Scientist: The target is a DUF2249 domain-containing protein: MRAKEITLDACDLEPPEPYELATAALKNLQPGEYVRLLIPRQPRILYPWLAEHSFMATTRRINDELFEIFIWAGHDTDTGSEINHMLK

The starting nanobody, numbered sequentially along its chain, is: QVQLQESGGGLVQPGGSLRLSCAASGSGIDVRRMGWYRQAPGKQRELVAAISKGLKPSYADSVKGRFTISRDNAKNTVYLQMNSLKPEDTAVYYCTARTSSSNFLYWGQGTQVTVSS

Predicted complex (target, then binder):
Amino acid sequence: MRAKEITLDACDLEPPEPYELATAALKNLQPGEYVRLLIPRQPRILYPWLAEHSFMATTRRINDELFEIFIWAGHDTDTGSEINHMLK
Amino acid sequence: QVQLQESGGGLVQPGGSLRLSCAASGSGIDVRRMGWYRQAPGKQRELVAAISKGLKPSYADSVKGRFTISRDNAKNTVYLQMNSLKPEDTAVYYCTARTSSSNFLYWGQGTQVTVSS
Repeated sequence: MRAKEITLDACDLEPPEPYELATAALKNLQPGEYVRLLIPRQPRILYPWLAEHSFMATTRRINDELFEIFIWAGHDTDTGSEINHMLK
Repeated sequence: QVQLQESGGGLVQPGGSLRLSCAASGSGIDVRRMGWYRQAPGKQRELVAAISKGLKPSYADSVKGRFTISRDNAKNTVYLQMNSLKPEDTAVYYCTARTSSSNFLYWGQGTQVTVSS
């Protein structure tokens, strides 16, 4: 996989900190990068923000209290293809 | 800068046990959350277990009841006790840590665990 992962661990943070952490990282996201976000619950306010700012996301459940969200720029189709292939 | 050194991997028969260790080092570090990921050939890295500085563990469903994560805060060291090992547990196991100065994970170089008859 050629895309570079930025792994963010927000599991010991309280709302809205996981949202603030994720959006700050995404505003600085470079071509060929993606975010893997670890959180204890699915972030309801993050998903509308992602759609509004043209980010794509795929969520994978690890357990009832732990989720991974893979986030990339929608126009970065090479990165998106690599993530989709990785998660098959 | 944080350096992570894994140890304890190896070859074991199905049903066997292994104990992984990982020490975090670095000048002035405050290690908050530590954990273990694994990556089997041709697959993506997956979270196995993680533990907070307050010693609260979390496990992937696939390892609950078989694996136990623990840590020694004085040594900045995390352990993974792996019991009832299955061939499906064969992977490179990576230690991870998050410090107070960053929310990015630091990654170890990995240790091989092979479960084969």

Colleague: Every structure and outcome here is a computed prediction, not a laboratory measurement.

Scientist: Does changing the binder's serine 58 to asparagine compromise recognition of the target?

Colleague: No, predicted recognition is about the same. Either residue at this CDR2 position hydrogen-bonds to the target's Asn63. The starting design remains our baseline.

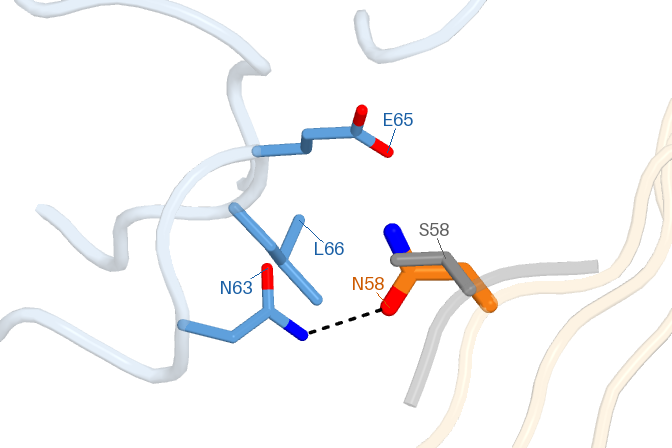
Serine 58 to asparagine near target Asn63, Glu65 and Leu66, with the old side chain gray, the new one orange and target residues blue. These views use one predicted model apiece and draw its polar contacts as dashes; the description keeps to bonds found in a majority of the models.

Scientist: Is leucine 55 to glycine, with serine 100 to alanine, better, worse or a tie?

Colleague: Better in the prediction, so both enter the baseline. Neither position 55 in CDR2 nor 100 in CDR3 touches the target consistently, before or after, so the contacts don't explain the gain.

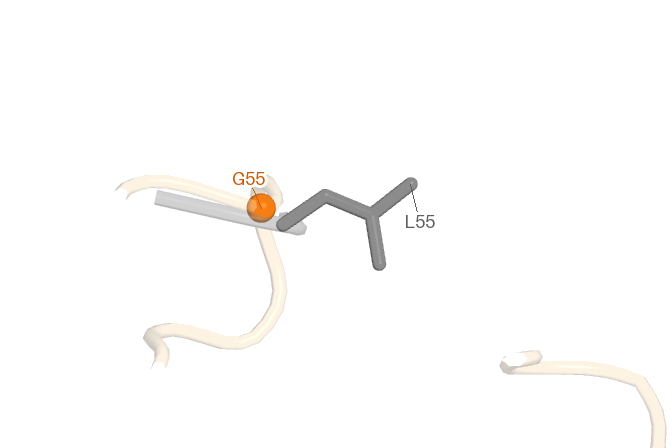
Leucine 55 to glycine, with no target residue close enough to draw.

Scientist: Would the phenylalanine 104 to isoleucine variant bind less well than that baseline?

Colleague: No, it is predicted to bind better, and it is kept. In CDR3, the ring rests against target Ile6 and Leu8, whereas isoleucine only grazes Thr7 and Leu8. However, binder Asn103 gains a hydrogen bond to the target's Asp9 backbone, so the smaller residue may let the loop settle.

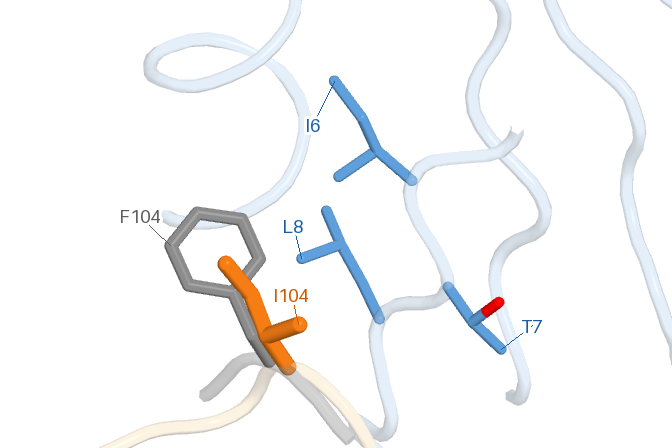
Phenylalanine 104 to isoleucine beside target Ile6, Thr7 and Leu8.

Scientist: How would you describe the impact of arginine 33 to serine, with leucine 105 to isoleucine?

Colleague: Strongly negative, most likely, with no reliable placement on the target. In CDR1, Arg33 lies against target Cys11 and salt-bridges Asp9, a charge pairing serine cannot supply. In CDR3, Leu105 contacts target Thr7 and Asp9, so either replacement could contribute.

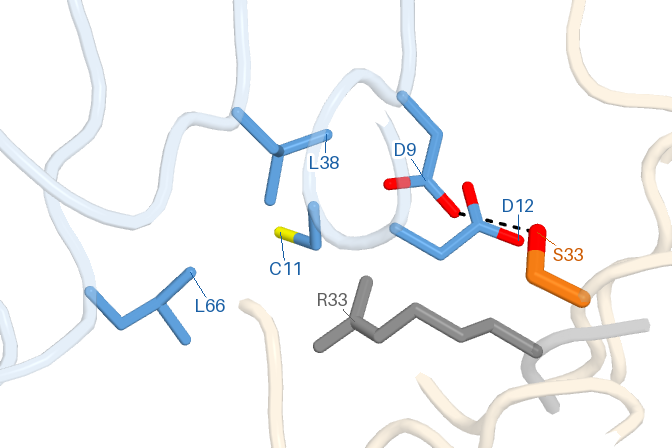
Arginine 33 to serine near target Asp9, Cys11 and Asp12.

Scientist: Is serine 58 to asparagine, with leucine 105 to serine, an improvement?

Colleague: No, a predicted regression. Asn58 keeps the bond to target Asn63 and adds contact with Leu66. Ser105 keeps its backbone bond to target Thr7 but loses contact with Asp9, and binder Asn103 loses its hydrogen bonds to that aspartate. Since Asn58 alone ties earlier, I suspect the missing leucine bulk.

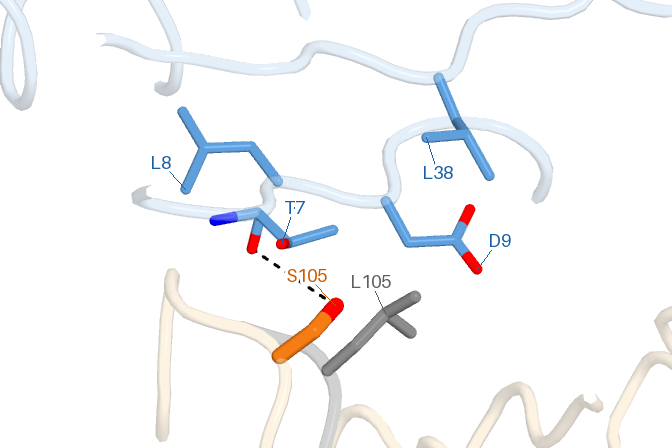
Leucine 105 to serine beside target Thr7, Leu8, Asp9 and Leu38.

Scientist: Would arginine 33 to glycine, with lysine 56 to glycine, make the binder better?

Colleague: Probably not; it looks far worse, and no dependable complex emerges. The glycines remove Arg33's salt bridge to target Asp9 and the one from Lys56, in CDR2, to target Glu65. This round cannot separate those losses.

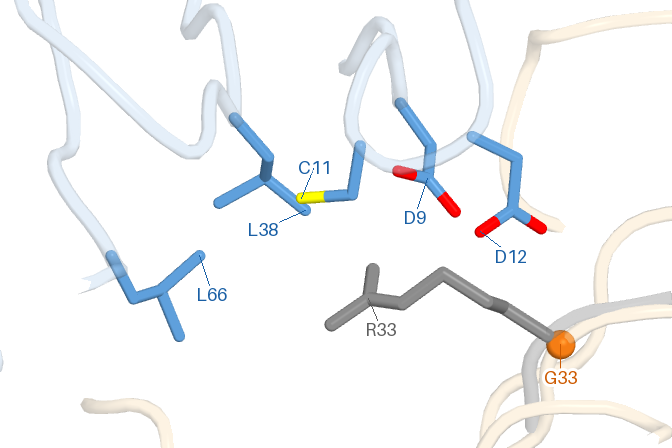
Arginine 33 to glycine near target Asp9, Cys11 and Asp12.

Scientist: Does arginine 98 to threonine compromise recognition?

Colleague: No, modelled recognition is essentially unaffected, and the baseline keeps arginine. This CDR3 position gives up a salt bridge to target Asp12 but still rests on Asp9, suggesting that bridge is dispensable.

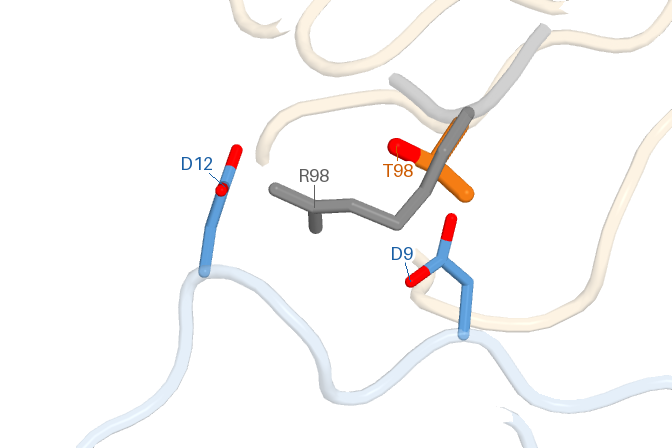
Arginine 98 to threonine beside target Asp9 and Asp12.

Scientist: How would you tag serine 58 to arginine, with arginine 98 to glutamine: better, worse or tie?

Colleague: Far worse in the prediction, which cannot place the binder with confidence. Position 98 has already tolerated losing its charge, so a bulky Arg58 may be crowding the site by target Asn63, though glutamine could also be responsible.

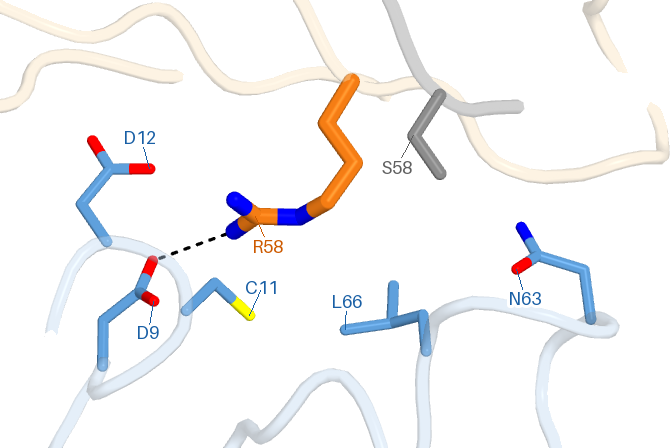
Serine 58 to arginine, with target residues including Asn63 and Leu66.

Scientist: Would the isoleucine 104 to glutamate variant bind less well?

Colleague: No, it is expected to bind about as well, so isoleucine stays. Glutamate leans on target Ile6, presumably through its methylene groups, while binder Asn103 loses a hydrogen bond to the target's Asp9 backbone. The two effects may cancel.

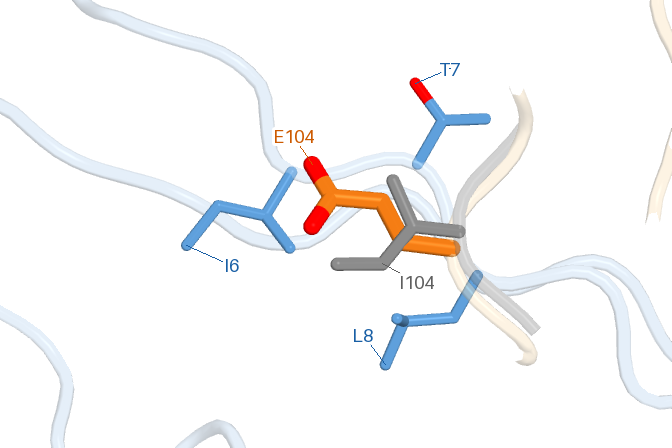
Isoleucine 104 to glutamate beside target Ile6, Thr7 and Leu8.

Scientist: What is the impact of serine 52 to glycine, with tyrosine 59 to histidine?

Colleague: Negative, most likely. Within CDR2, position 52 loses a faint contact with target Asp12, while 59 keeps its backbone bond to Asn63. Binder Asp61 gains contacts with target Ile62 and Asn63, and binder Arg98 gains a bond to the target's Asp9 backbone as Asn103 loses one. These mixed shifts give no clear cause.

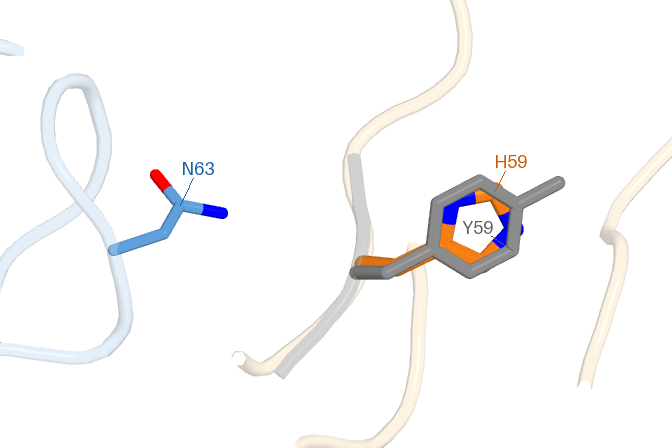
Tyrosine 59 to histidine beside target Asn63.

Scientist: Does lysine 56 to arginine, with isoleucine 104 to aspartate, represent an improvement?

Colleague: No, a large predicted regression, without a trustworthy bound arrangement. Arginine could in principle preserve lysine's pairing with target Glu65, and position 104 tolerates glutamate's charge. Shape may matter, with the shorter aspartate holding its charge too near the backbone, but neither replacement is isolated.

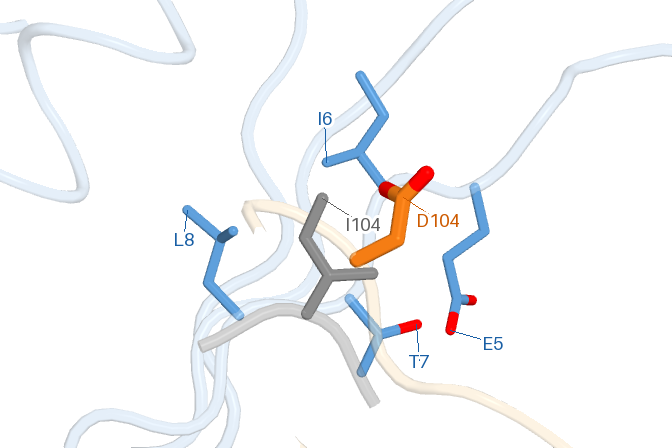
Isoleucine 104 to aspartate near target Glu5, Ile6, Thr7 and Leu8.

Scientist: Would arginine 98 to threonine, together with isoleucine 104 to glutamate, make the binder better?

Colleague: Probably, yes; it looks far better and becomes the baseline. Thr98 still touches target Asp9, and Glu104 lies against Ile6 and Leu8. Binder Arg33 takes over the salt bridge to target Asp12, and Asn103 reaches target Leu13, although Leu105 leaves Asp9. Each replacement alone ties, so they appear to cooperate, perhaps by reseating CDR3 while freeing Asp12 for Arg33.

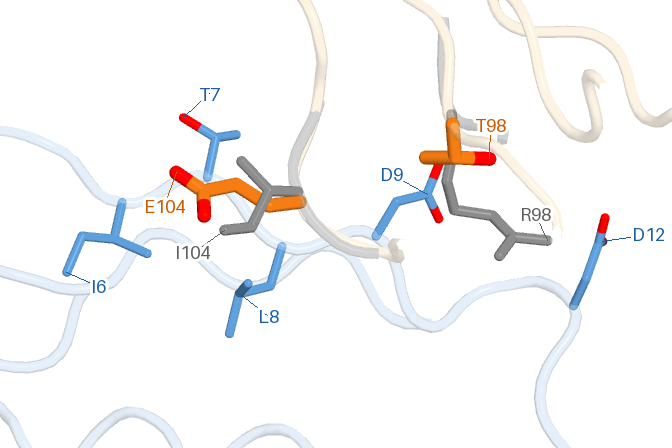
Isoleucine 104 to glutamate and arginine 98 to threonine near target Ile6, Leu8, Asp9 and Asp12.

Scientist: Does arginine 32 to lysine compromise recognition?

Colleague: No, predicted recognition hardly moves, and the baseline stands. Neither side chain at this CDR1 position makes lasting contact with the target.

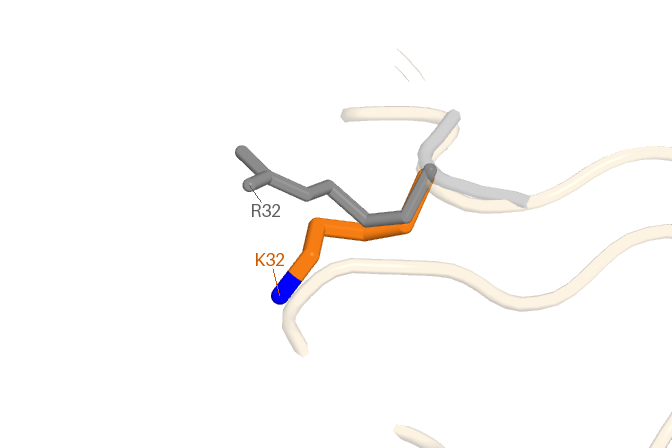
Arginine 32 to lysine, with no target residue near enough to show.

Scientist: Better, worse or tie for arginine 33 to histidine?

Colleague: Far worse, with no convincing complex predicted. Arg33 now touches target Cys11 and pairs with both Asp9 and Asp12. Histidine is shorter and mostly uncharged, so it probably cannot span them. This single replacement points directly to Arg33's importance.

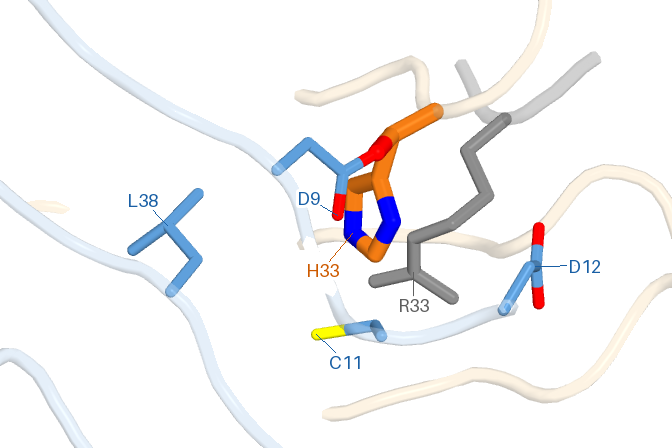
Arginine 33 to histidine near target Asp9, Cys11 and Asp12.

Scientist: Would arginine 33 to asparagine, with threonine 98 to histidine, bind less well than the baseline?

Colleague: Yes, much less well by prediction, and its position on the target is uncertain. Neutral asparagine cannot replace the salt bridges, which may be reason enough. Any effect of histidine beside target Asp9 is obscured.

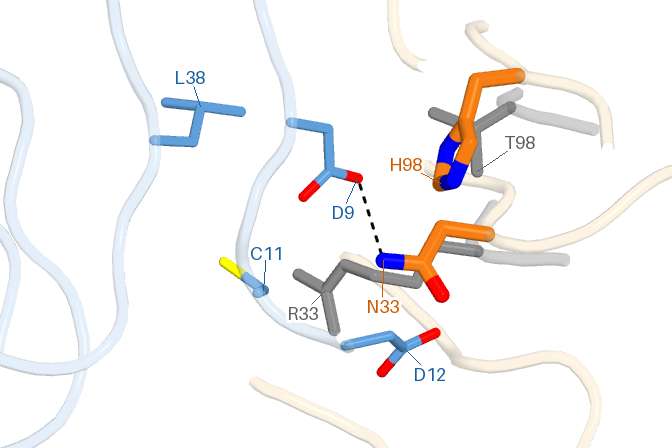
Arginine 33 to asparagine and threonine 98 to histidine near target Asp9, Cys11 and Asp12.

Scientist: How would you describe the impact of arginine 33 to histidine, with asparagine 103 to glutamate?

Colleague: Strongly negative, most likely, again without a reliable fit. In the baseline, Asn103 bonds to the target's Asp9 backbone and nestles against Leu13 and Leu21. Glutamate might disturb that, but His33 alone is already very damaging, so we learn only that Glu103 offers no rescue.

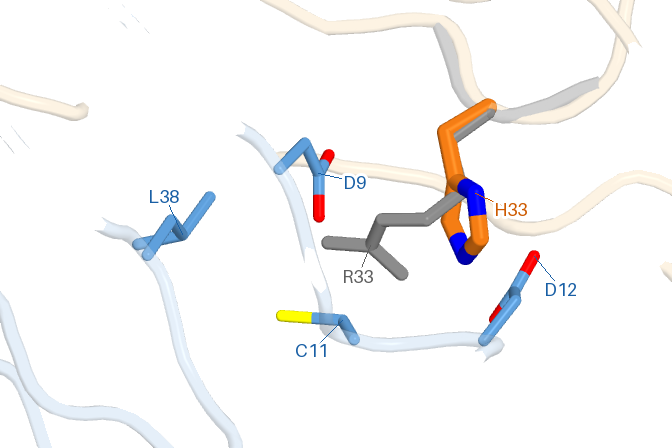
Arginine 33 to histidine, overlaid on the baseline's pose, near target Asp9, Cys11 and Asp12.

Scientist: Is threonine 98 to arginine, with glutamate 104 to leucine, an improvement?

Colleague: No, a computed regression. Arg98 reclaims target Asp12 while binder Arg33 loses it, and Leu104 merely brushes target Ile6, Thr7 and Leu8. Binder Leu105 regains target Asp9, but Asn103 loses target Leu13. This reversal suggests Asp12 is better paired with Arg33.

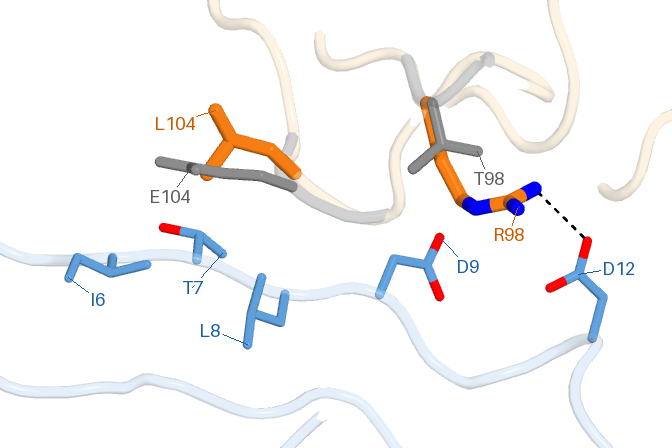
Glutamate 104 to leucine and threonine 98 to arginine near target Ile6, Leu8, Asp9 and Asp12.

Scientist: Would glutamate 104 to valine, with leucine 105 to phenylalanine, make the binder better?

Colleague: Probably not; it looks far worse. Phe105 keeps the backbone bond to target Thr7 and adds contact with Asp9 and Leu38, but Val104 only skims target Thr7 and Leu8. Binder Arg33 loses its bridge to target Asp12, and Asn103 loses a bond to the Asp9 backbone. The ring's extra packing apparently cannot compensate.

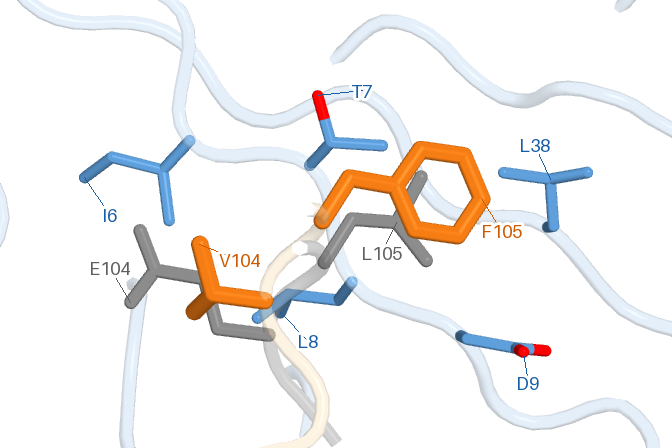
Leucine 105 to phenylalanine and glutamate 104 to valine near target Ile6 through Asp9 and Leu38.

Scientist: Does asparagine 103 to arginine, with leucine 105 to aspartate, compromise recognition?

Colleague: Yes, predicted recognition is severely compromised, leaving no credible docking. Both original residues pair backbone to backbone with the target's strand, at Asp9 and Thr7 respectively. Arginine may fit poorly by target Leu13 and Leu21, or aspartate may repel Asp9; their shares are unknown.

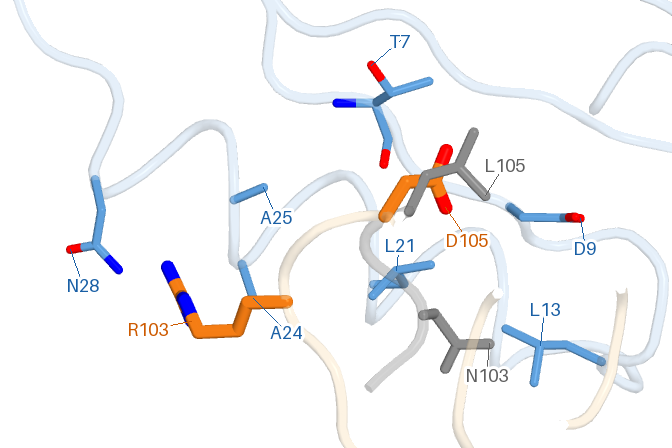
Asparagine 103 to arginine and leucine 105 to aspartate, overlaid on the baseline's pose, near target Thr7, Asp9, Leu13 and Leu21.

Scientist: Which design is best overall?

Colleague: The one from round twelve, predicted to be far better than the start, with a confidently modelled interface. It carries leucine 55 to glycine, arginine 98 to threonine, serine 100 to alanine and phenylalanine 104 to glutamate.

Its sequence is: QVQLQESGGGLVQPGGSLRLSCAASGSGIDVRRMGWYRQAPGKQRELVAAISKGGKPSYADSVKGRFTISRDNAKNTVYLQMNSLKPEDTAVYYCTATTASSNELYWGQGTQVTVSS

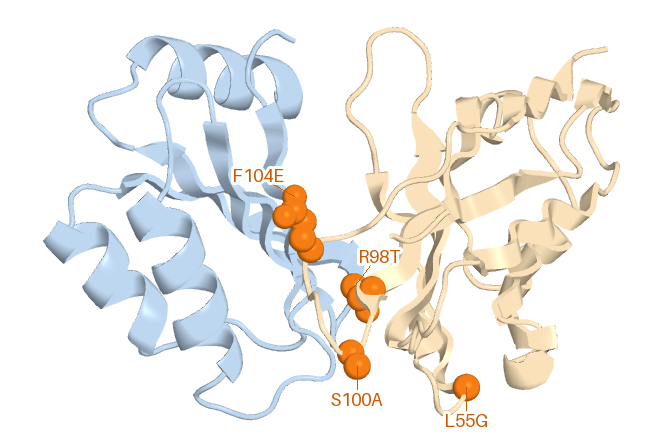
The whole final complex, with the target pale blue, the binder pale orange and side chains that differ from the start as orange spheres.

Scientist: So what does this target want from a binder?

Colleague: The predictions favor arginine at 33, long and positive enough to engage target Asp9 and Asp12 together. They favor CDR3 paired along the target's strand, with compact, polar Asn103 and hydrophobic Leu105 supplying backbone bonds. Small, neutral Thr98 and long Glu104, which lies on target Ile6 and Leu8, help as a pair. Gly55 and Ala100 are also favored together, for unclear reasons.

Around that core, binder Lys56 and Asp61 complement the charges of target Glu65 and Arg61. Binder Ser58, where asparagine also serves, and the Tyr59 backbone bond to target Asn63. The framework adds contacts that no round tests, including Leu47 against target Leu38, Ile62 and Leu66, and Trp107 against target Thr7.

The predictions most clearly disfavor losing Arg33. On the weaker evidence of combined replacements, they also discourage a bulky residue at 58, aspartate at 104, and departures from Asn103 or Leu105.